Interviewer: The target is a glyoxalase from Actinomycetota, possibly just one domain of it, and the binder is an antibody Fv.

Target: MPSTTSSITEIGRVIIPVADQDRALAFYTEKLGLDVIADIPFGEGDRWIEVAPPGARTAVAFGPVLDGRVGVPTGVSFKTPDADALHDELAARGVDVDDVIAPPGAPRMFFFRDADSNTLHAAQEV

Starting binder: VH: QVQLTESGPGLVAPSQSLSITCTVSGFSLTKYSVHWVRQPPGKGLEWLVVIKKDGLKFYNSALKSRLSISKDNSKSQVFLKMNSLQTDDTAMYYCARDKYFEYWGQGTTLTVSS VL: DIELTQSPATLSVTPGDSVSLSCRASQSIMFQLHWYQQKSHESPRLLIKYAFERLSGIPSRFSGSGSGTDFTLSINSVETEDFGMYFCQQSASSPRTFGGGTKLEIK

The predicted pose of the binder on its target:
Amino acid sequence: MPSTTSSITEIGRVIIPVADQDRALAFYTEKLGLDVIADIPFGEGDRWIEVAPPGARTAVAFGPVLDGRVGVPTGVSFKTPDADALHDELAARGVDVDDVIAPPGAPRMFFFRDADSNTLHAAQEV
Amino acid sequence: QVQLTESGPGLVAPSQSLSITCTVSGFSLTKYSVHWVRQPPGKGLEWLVVIKKDGLKFYNSALKSRLSISKDNSKSQVFLKMNSLQTDDTAMYYCARDKYFEYWGQGTTLTVSS
Amino acid sequence: DIELTQSPATLSVTPGDSVSLSCRASQSIMFQLHWYQQKSHESPRLLIKYAFERLSGIPSRFSGSGSGTDFTLSINSVETEDFGMYFCQQSASSPRTFGGGTKLEIK
């Protein structure tokens, strides 16, 4: 083991750019089934919104709409016990999903887009 | 059978506007996105714009001010408009389906010549 | 925008040689990299989707590998029909982008 230690205990939030916070909130709660864990005022008329799976410590956050740049690769990976089942569920709810893939040396996964066309993915737990 | 067919004016003078139509068959525009891609003679491929199944649009950032896209789901047609044409807009223009382009049209040539 | 850099610009080979074409992304796109072949006066043809998944009807001598930022298209024992242009394309971000291409030509 390296001798270096860290006071970092976890990744707390991952920020996703959104053009419309209400539309984003609706997607993450209604399509993905995440819980709202914070929705608080932030600046003039803007909000800080956090969503997460039930019981999760790490959350996705969307803050004030800044430069309007959306449709980005977020790097966010959701875990699921069954990638194929989740894929079919999201497709039935109208989510823009790609086919499930099985990359060499990696779990089953699929990419999908949120309401602002940001790219996320879901990967099967190992 | 999935098919895409582009049609356009062929030859246009500089500074004018262009309209190109992609007519699709074998799938519904309410279920698939359509993209426009161009290729100048002897050069590579340049992605231009997408209109998604829900009508959301994303543009090549360098060309955004000159491009617009629309569709008519009932006529199975997608329309590309480009303003302020320049000679370097001369290219083959393709429409293609979805996020990775398994299906392409045959392309339509646009020549912008003074 | 995500830049895709293809190298080399040209590969001159004899039929029967095996080759590798490189595509490098300016930031991670995981597996969202697709490979196309384009012959003169034709529309591009999708060969490989998601870095590794060969489309139906594509010969098994074509294979793709890589993830993140570094991707490779391999052609095992090049045939005369394989000469032409090869492009990579990313679907991770809007706008979509293509690499500049690699020309595979007879030596």

Numbering is sequential along each chain. What is the site like?

Designer: It spans strands and loops. The target's strands carry hydrophobic M109 and F111, along with R113, S117 and T119. Its loops supply acidic D96, D98 and D99, a nonpolar stretch from I101 to P104, and a segment from R69 to P73. All the complexes we discuss are computer models, so the binding outcomes are predictions too.

Interviewer: The first trial is VL F31I. This CDR-L1 phenylalanine rests on target P103 and M109. What does the mutation do to binding?

Designer: It greatly impairs predicted binding, leaving no reliable model of the complex. Isoleucine is hydrophobic too, but its shorter, branched shape probably cannot replace a flat ring here.

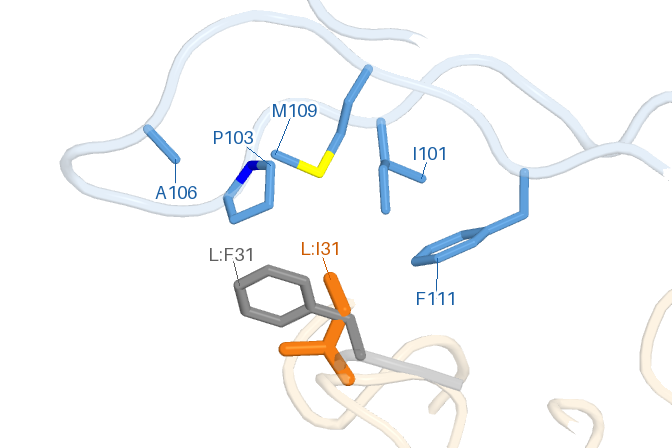
VL F31I near target P103, M109 and F111, with the old side chain gray, the new one orange and target residues blue. Only one of the repeated predictions is pictured each time, with dashes for its possible hydrogen bonds; a bond that most other predictions lack is treated as absent in the text.

Interviewer: Next come VL Y50L and S93L. Y50 hydrogen-bonds to target D98 and lies against D98 and I101; S93 bonds to the target's G71 backbone and touches P73. Is the binder improved?

Designer: It appears not; predicted binding worsens sharply, and no dependable pose emerges. Both hydrogen-bonding hydroxyls are gone, though either mutation could be responsible.

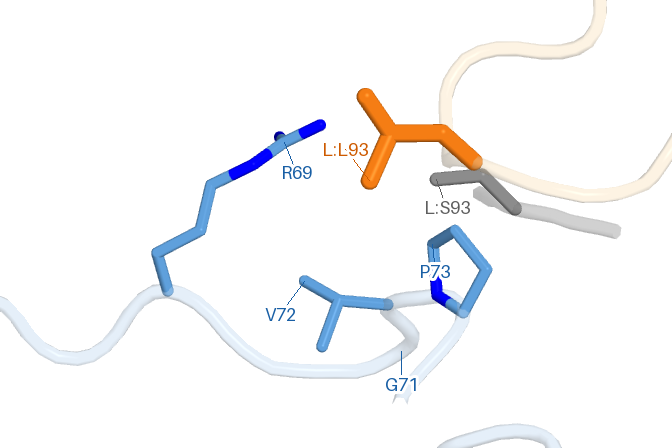
VL S93L, overlaid on the earlier pose, near target G71 and P73.

Interviewer: Now VL Y50K and S93A come with VH F58V, whose original ring sits against target S117. Is this a weaker or stronger partner?

Designer: Far weaker, the prediction suggests, with no trustworthy placement. Lysine might seem suited to the target's aspartates, but the variant gives up two rings and a serine hydroxyl, and I can't separate their effects.

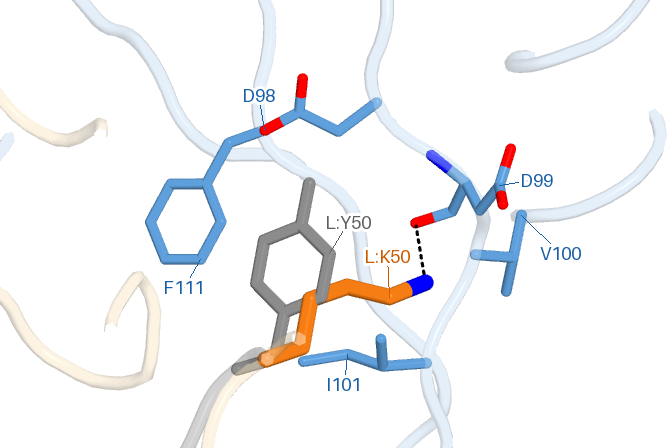
VL Y50K near target D98, D99 and I101.

Interviewer: Take VH K99R, in CDR-H3. The lysine forms a salt bridge with target D96, touches D98 and sits near positively charged R113. Tell me if this compromises binding.

Designer: Yes, predicted binding is severely compromised, and the pose becomes uncertain. The charge is preserved, so the bulkier group may fit poorly in this particular design, but there are no reliable contacts to confirm that.

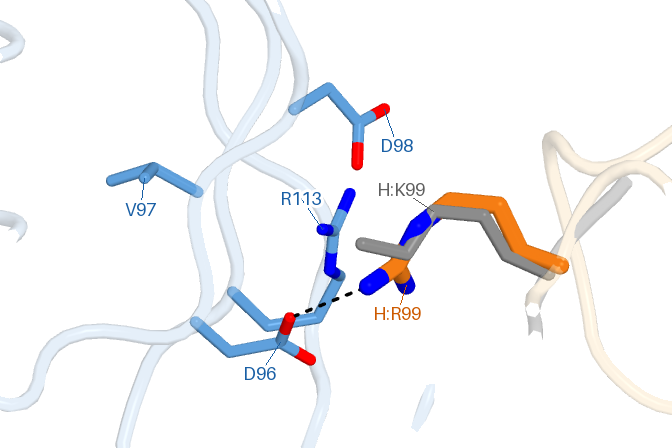
VH K99R near target D96, D98 and R113.

Interviewer: Consider VL F52K, S93L and P95L. F52 covers target I101 through P104, S93 meets G71 and P73, and P95 has no consistent contact. Is the binder likely to be stickier?

Designer: No, it's predicted to be much less sticky, with no convincing complex. Putting a charge against that nonpolar stretch is one plausible cause among the three changes. The starting design remains the current lead.

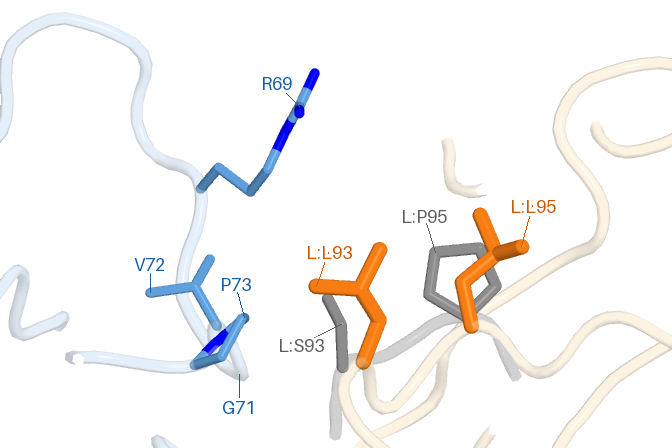
VL S93L and P95L near target R69, G71 and P73.

Interviewer: VL F31Y returns to the ring on target P103 and M109. Any binding penalty?

Designer: None; it's a large predicted bonus, and this becomes the current lead. Tyrosine keeps both contacts and adds target I101, while VH F58 gains target G71. The ring may simply settle better in this design, since no hydrogen bond from the new hydroxyl appears.

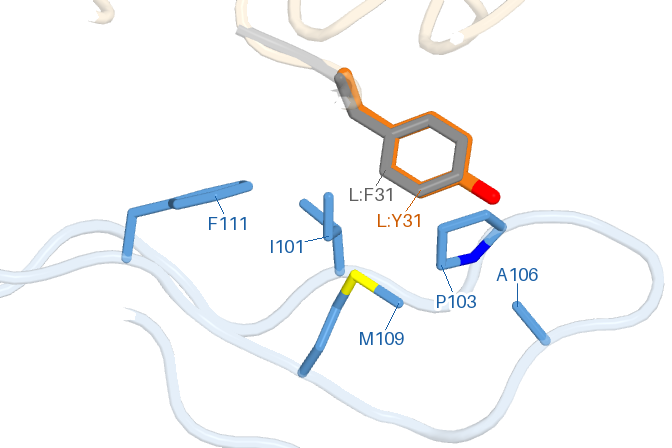
VL F31Y near target I101, P103 and M109.

Interviewer: Explain what VL F52N does to binding. That CDR-L2 ring lies along target I101, A102, P103 and P104.

Designer: It impairs binding heavily in the model. Asparagine only grazes P103 and P104. VH Y100 gains a hydrogen bond to target D99 and VL E53 reaches I101, but these apparently cannot replace a broad nonpolar contact.

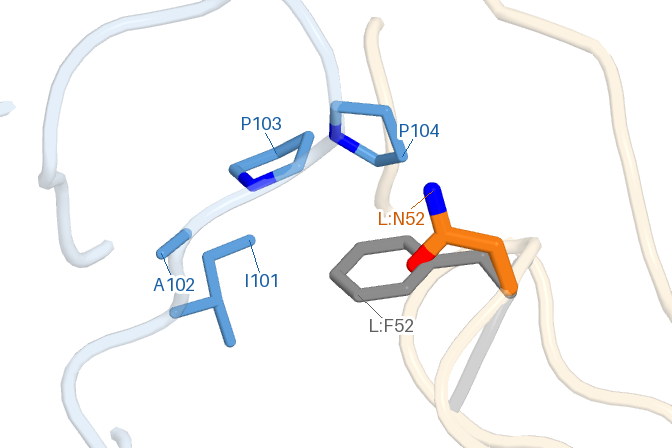
VL F52N beside target I101 through P104.

Interviewer: In the current lead, VL S93 leans on target P73. Does S93N improve the binder?

Designer: It appears not; predicted binding worsens. Asparagine still touches P73, and VH K53 gains contact with target D96. However, the salt bridges from VH K52 to target D96 and VL D1 to target R69 disappear, as does VL A92's backbone bond to target T119. The larger residue may shift the whole interface.

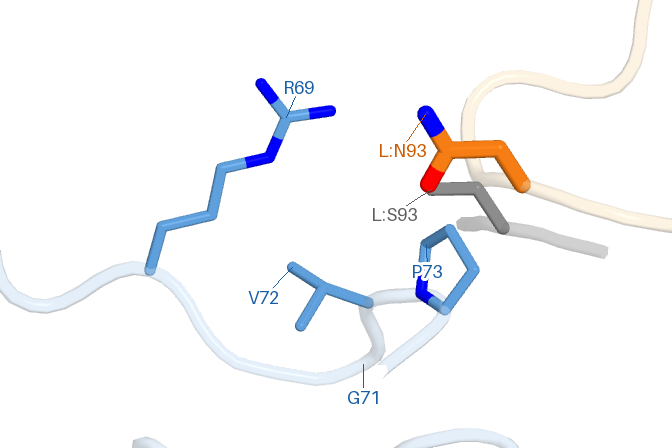
VL S93N near target G71 and P73.

Interviewer: Next are VH K52I, VH Y100F and VL Y31D. K52 pairs with target D96 and bonds to S117, near R113. Y100 brushes target D99, and Y31 covers I101, P103 and M109. Weaker or stronger?

Designer: Much weaker, by prediction, and the binder finds no credible pose. Losing a salt bridge and burying a carboxylate against nonpolar residues could both hurt, though neither is isolated here.

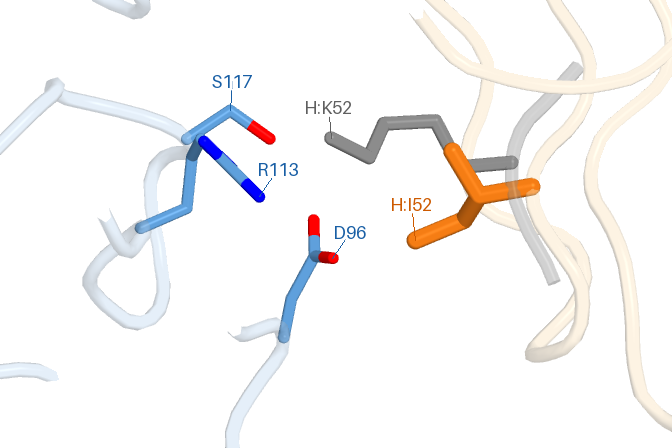
VH K52I, overlaid on the earlier pose, near target D96, R113 and S117.

Interviewer: Now VH F58H joins VL Q32T and Y50W. On the target, F58 touches V70, G71 and S117, Q32 touches F111, and Y50 holds D98 and I101. Is binding compromised?

Designer: Yes, the model says so. H58 hydrogen-bonds to S117 but loses the phenylalanine's packing, and T32 stays on F111. W50 adds F111 but loses the bond to D98. VL D1's salt bridge also goes. Those losses probably outweigh the gains, which include VH Y100 bonding to target D99.

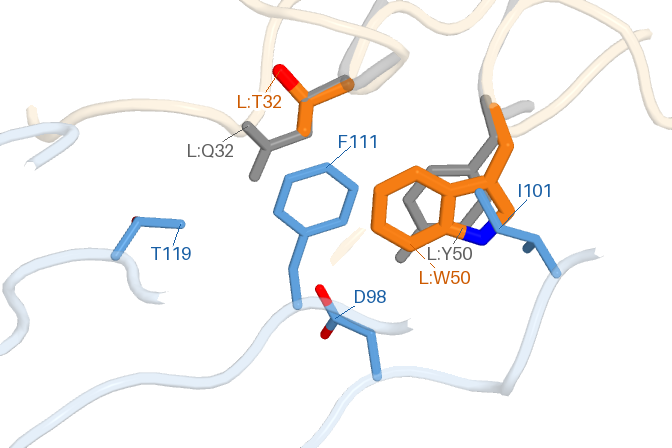
VL Y50W and Q32T near target D98, I101 and F111.

Interviewer: What about VL Q32L alone, replacing the glutamine on target F111? Likely stickier?

Designer: Yes, it's predicted to be stickier, and becomes the current lead. Leucine keeps that contact, and a hydrocarbon plausibly suits the target's ring better than an amide. VL Y31 now reaches F111 too, while VH Y100 hydrogen-bonds to target D99 and VL Y50 to its backbone.

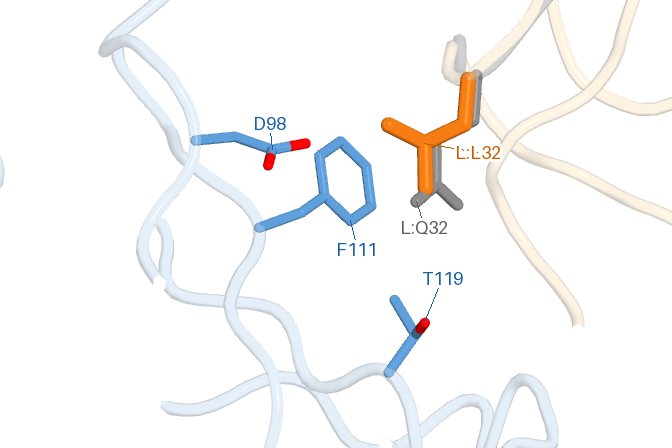
VL Q32L near target D98, F111 and T119.

Interviewer: VL Y31 now contacts target I101, P103, M109 and F111. Any penalty from Y31K?

Designer: Yes, a heavy predicted penalty, with no well-defined complex. A flexible, charged chain is probably a poor substitute for a ring among four nonpolar neighbours.

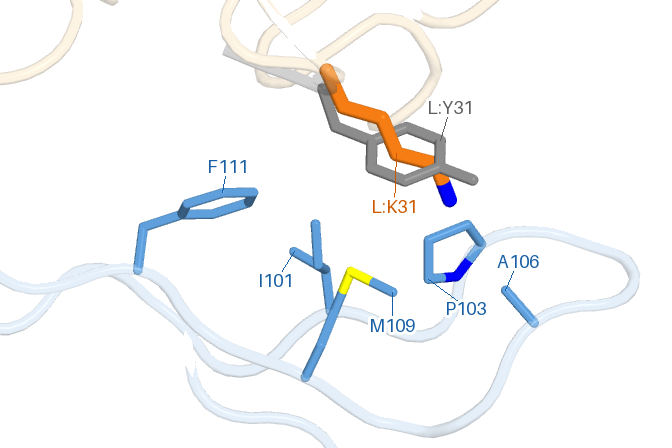
VL Y31K, overlaid on the earlier pose, near target I101, P103, M109 and F111.

Interviewer: Take VH L56F and F58N with VL A92L. L56 touches target D116, F58 covers V70, G71 and S117, and A92's backbone bonds to T119. What happens to binding?

Designer: Predicted binding is impaired. F56 adds target R23, and L92 keeps its backbone bond while packing against P73 and T119. But N58 makes no lasting contact, and VL Y31 loses F111. Removing the ring at VH 58 is a reasonable suspect, though it isn't tested alone.

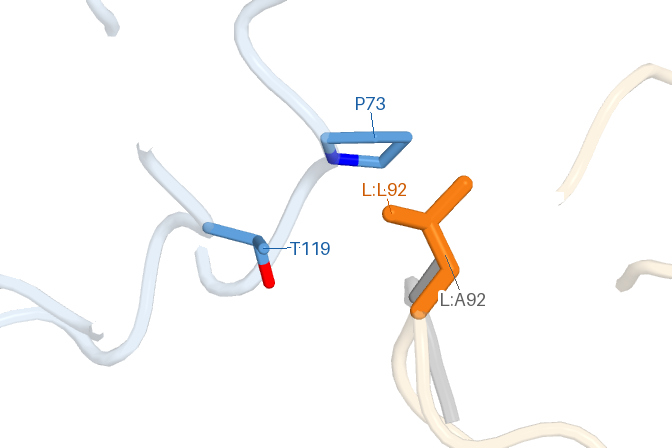
VL A92L near target P73 and T119.

Interviewer: Next, VL M30Q and S94A. M30 rests on target F111, and S94 shares a backbone hydrogen bond with target G71. Is the binder improved?

Designer: It appears so in the model, and both mutations enter the current lead. Q30 still touches F111. A94 keeps the backbone bond, which needs no serine hydroxyl, and also packs against G71. That snugger fit may help, but the credit belongs to the pair.

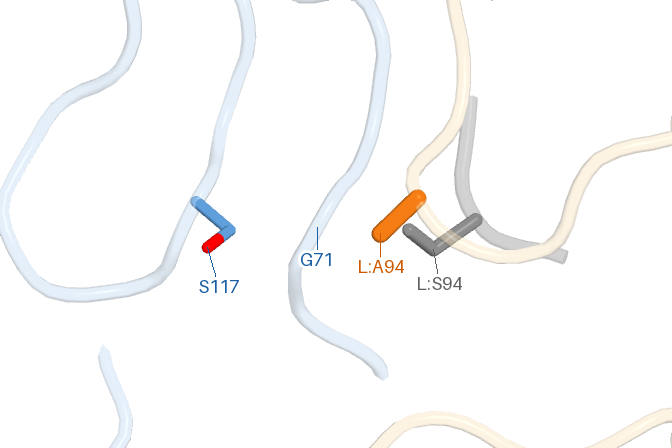
VL S94A near target G71 and S117.

Interviewer: VH K99R returns, with VL P95I and R96S. K99 pairs with target D96, touches D98 and bonds to V97's backbone. P95 skims target G71, and R96 has no regular target contact. Weaker or stronger?

Designer: Stronger, the model indicates, so the current lead takes all three. R99 gives up the V97 bond but forms salt bridges with both D96 and D98, still near R113. I95 grazes target R69, and S96 has no steady contact. VH K53 gains target D96, VH S61 bonds to R69, and VL S91's backbone bonds to R113. Since K99R alone fares badly in the starting design, its surroundings seem to matter. Removing VL R96 might relieve crowding or repulsion, but the earlier mutations could contribute too.

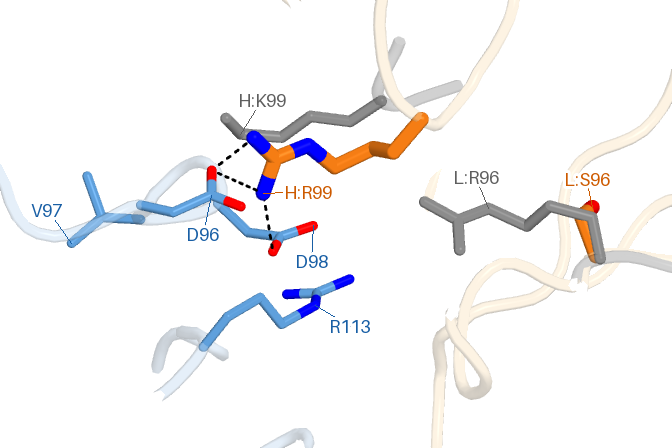
VH K99R and VL R96S near target D96, D98 and R113.

Interviewer: VL E53 only just reaches target I101. Tell me if E53G compromises binding.

Designer: No, predicted binding is essentially intact. Glycine drops that faint contact, which probably contributes little. With no gain, the current lead keeps E53.

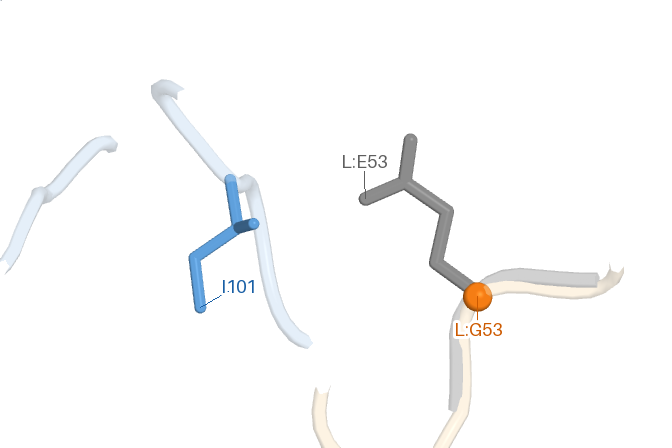
VL E53G near target I101.

Interviewer: VL Y31F changes the tyrosine on target I101, P103, M109 and F111. Likely stickier?

Designer: No, the prediction is about unchanged, so Y31 stays. Phenylalanine makes the same contacts, though VH S61 loses its bond to target R69. The ring seems to be what matters here, and the contacts don't explain why tyrosine helps so much earlier on.

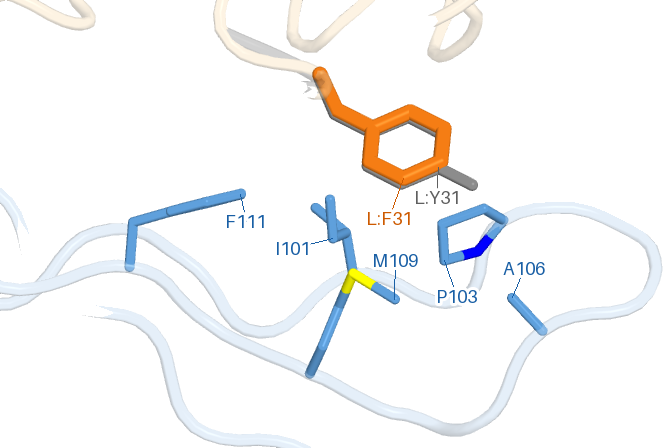
VL Y31F near target I101, P103, M109 and F111.

Interviewer: Which design is best overall?

Designer: The one carrying VH K99R and VL M30Q, F31Y, Q32L, S94A, P95I and R96S. It is predicted to bind far better than the starting design, with a confidently modelled interface.

Final binder: VH: QVQLTESGPGLVAPSQSLSITCTVSGFSLTKYSVHWVRQPPGKGLEWLVVIKKDGLKFYNSALKSRLSISKDNSKSQVFLKMNSLQTDDTAMYYCARDRYFEYWGQGTTLTVSS VL: DIELTQSPATLSVTPGDSVSLSCRASQSIQYLLHWYQQKSHESPRLLIKYAFERLSGIPSRFSGSGSGTDFTLSINSVETEDFGMYFCQQSASAISTFGGGTKLEIK

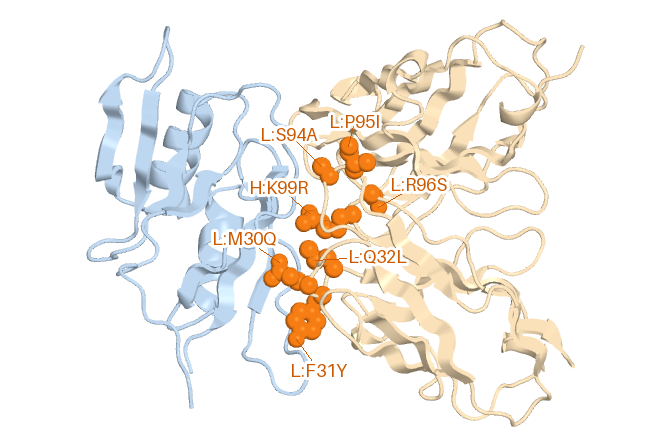
The final complex, with the target pale blue, the binder pale orange and the changed side chains as orange spheres.

Interviewer: What does this target want from a binder?

Designer: The predictions favor nonpolar cover for target I101 through P104, M109 and F111: tyrosine or phenylalanine at VL 31, phenylalanine at VL 52 and leucine at VL 32. For the target's aspartates, they favor positive charges at VH 52, VH 99 and VL 49, with hydrogen-bonding tyrosines at VL 50 and VH 100. Around target G71 and P73, the preferred models keep VH F58 and small residues at VL 92 to 94, with backbone bonds to G71 and T119.

They argue against branched or charged replacements at VL 31, a small polar residue at VL 52 and a larger one at VL 93. Replacing VL Y50 or VH F58 also looks risky, although that evidence comes only from combined mutations. Arginine at VH 99 is favored only in the company of other changes, so it should be judged together with its neighbours.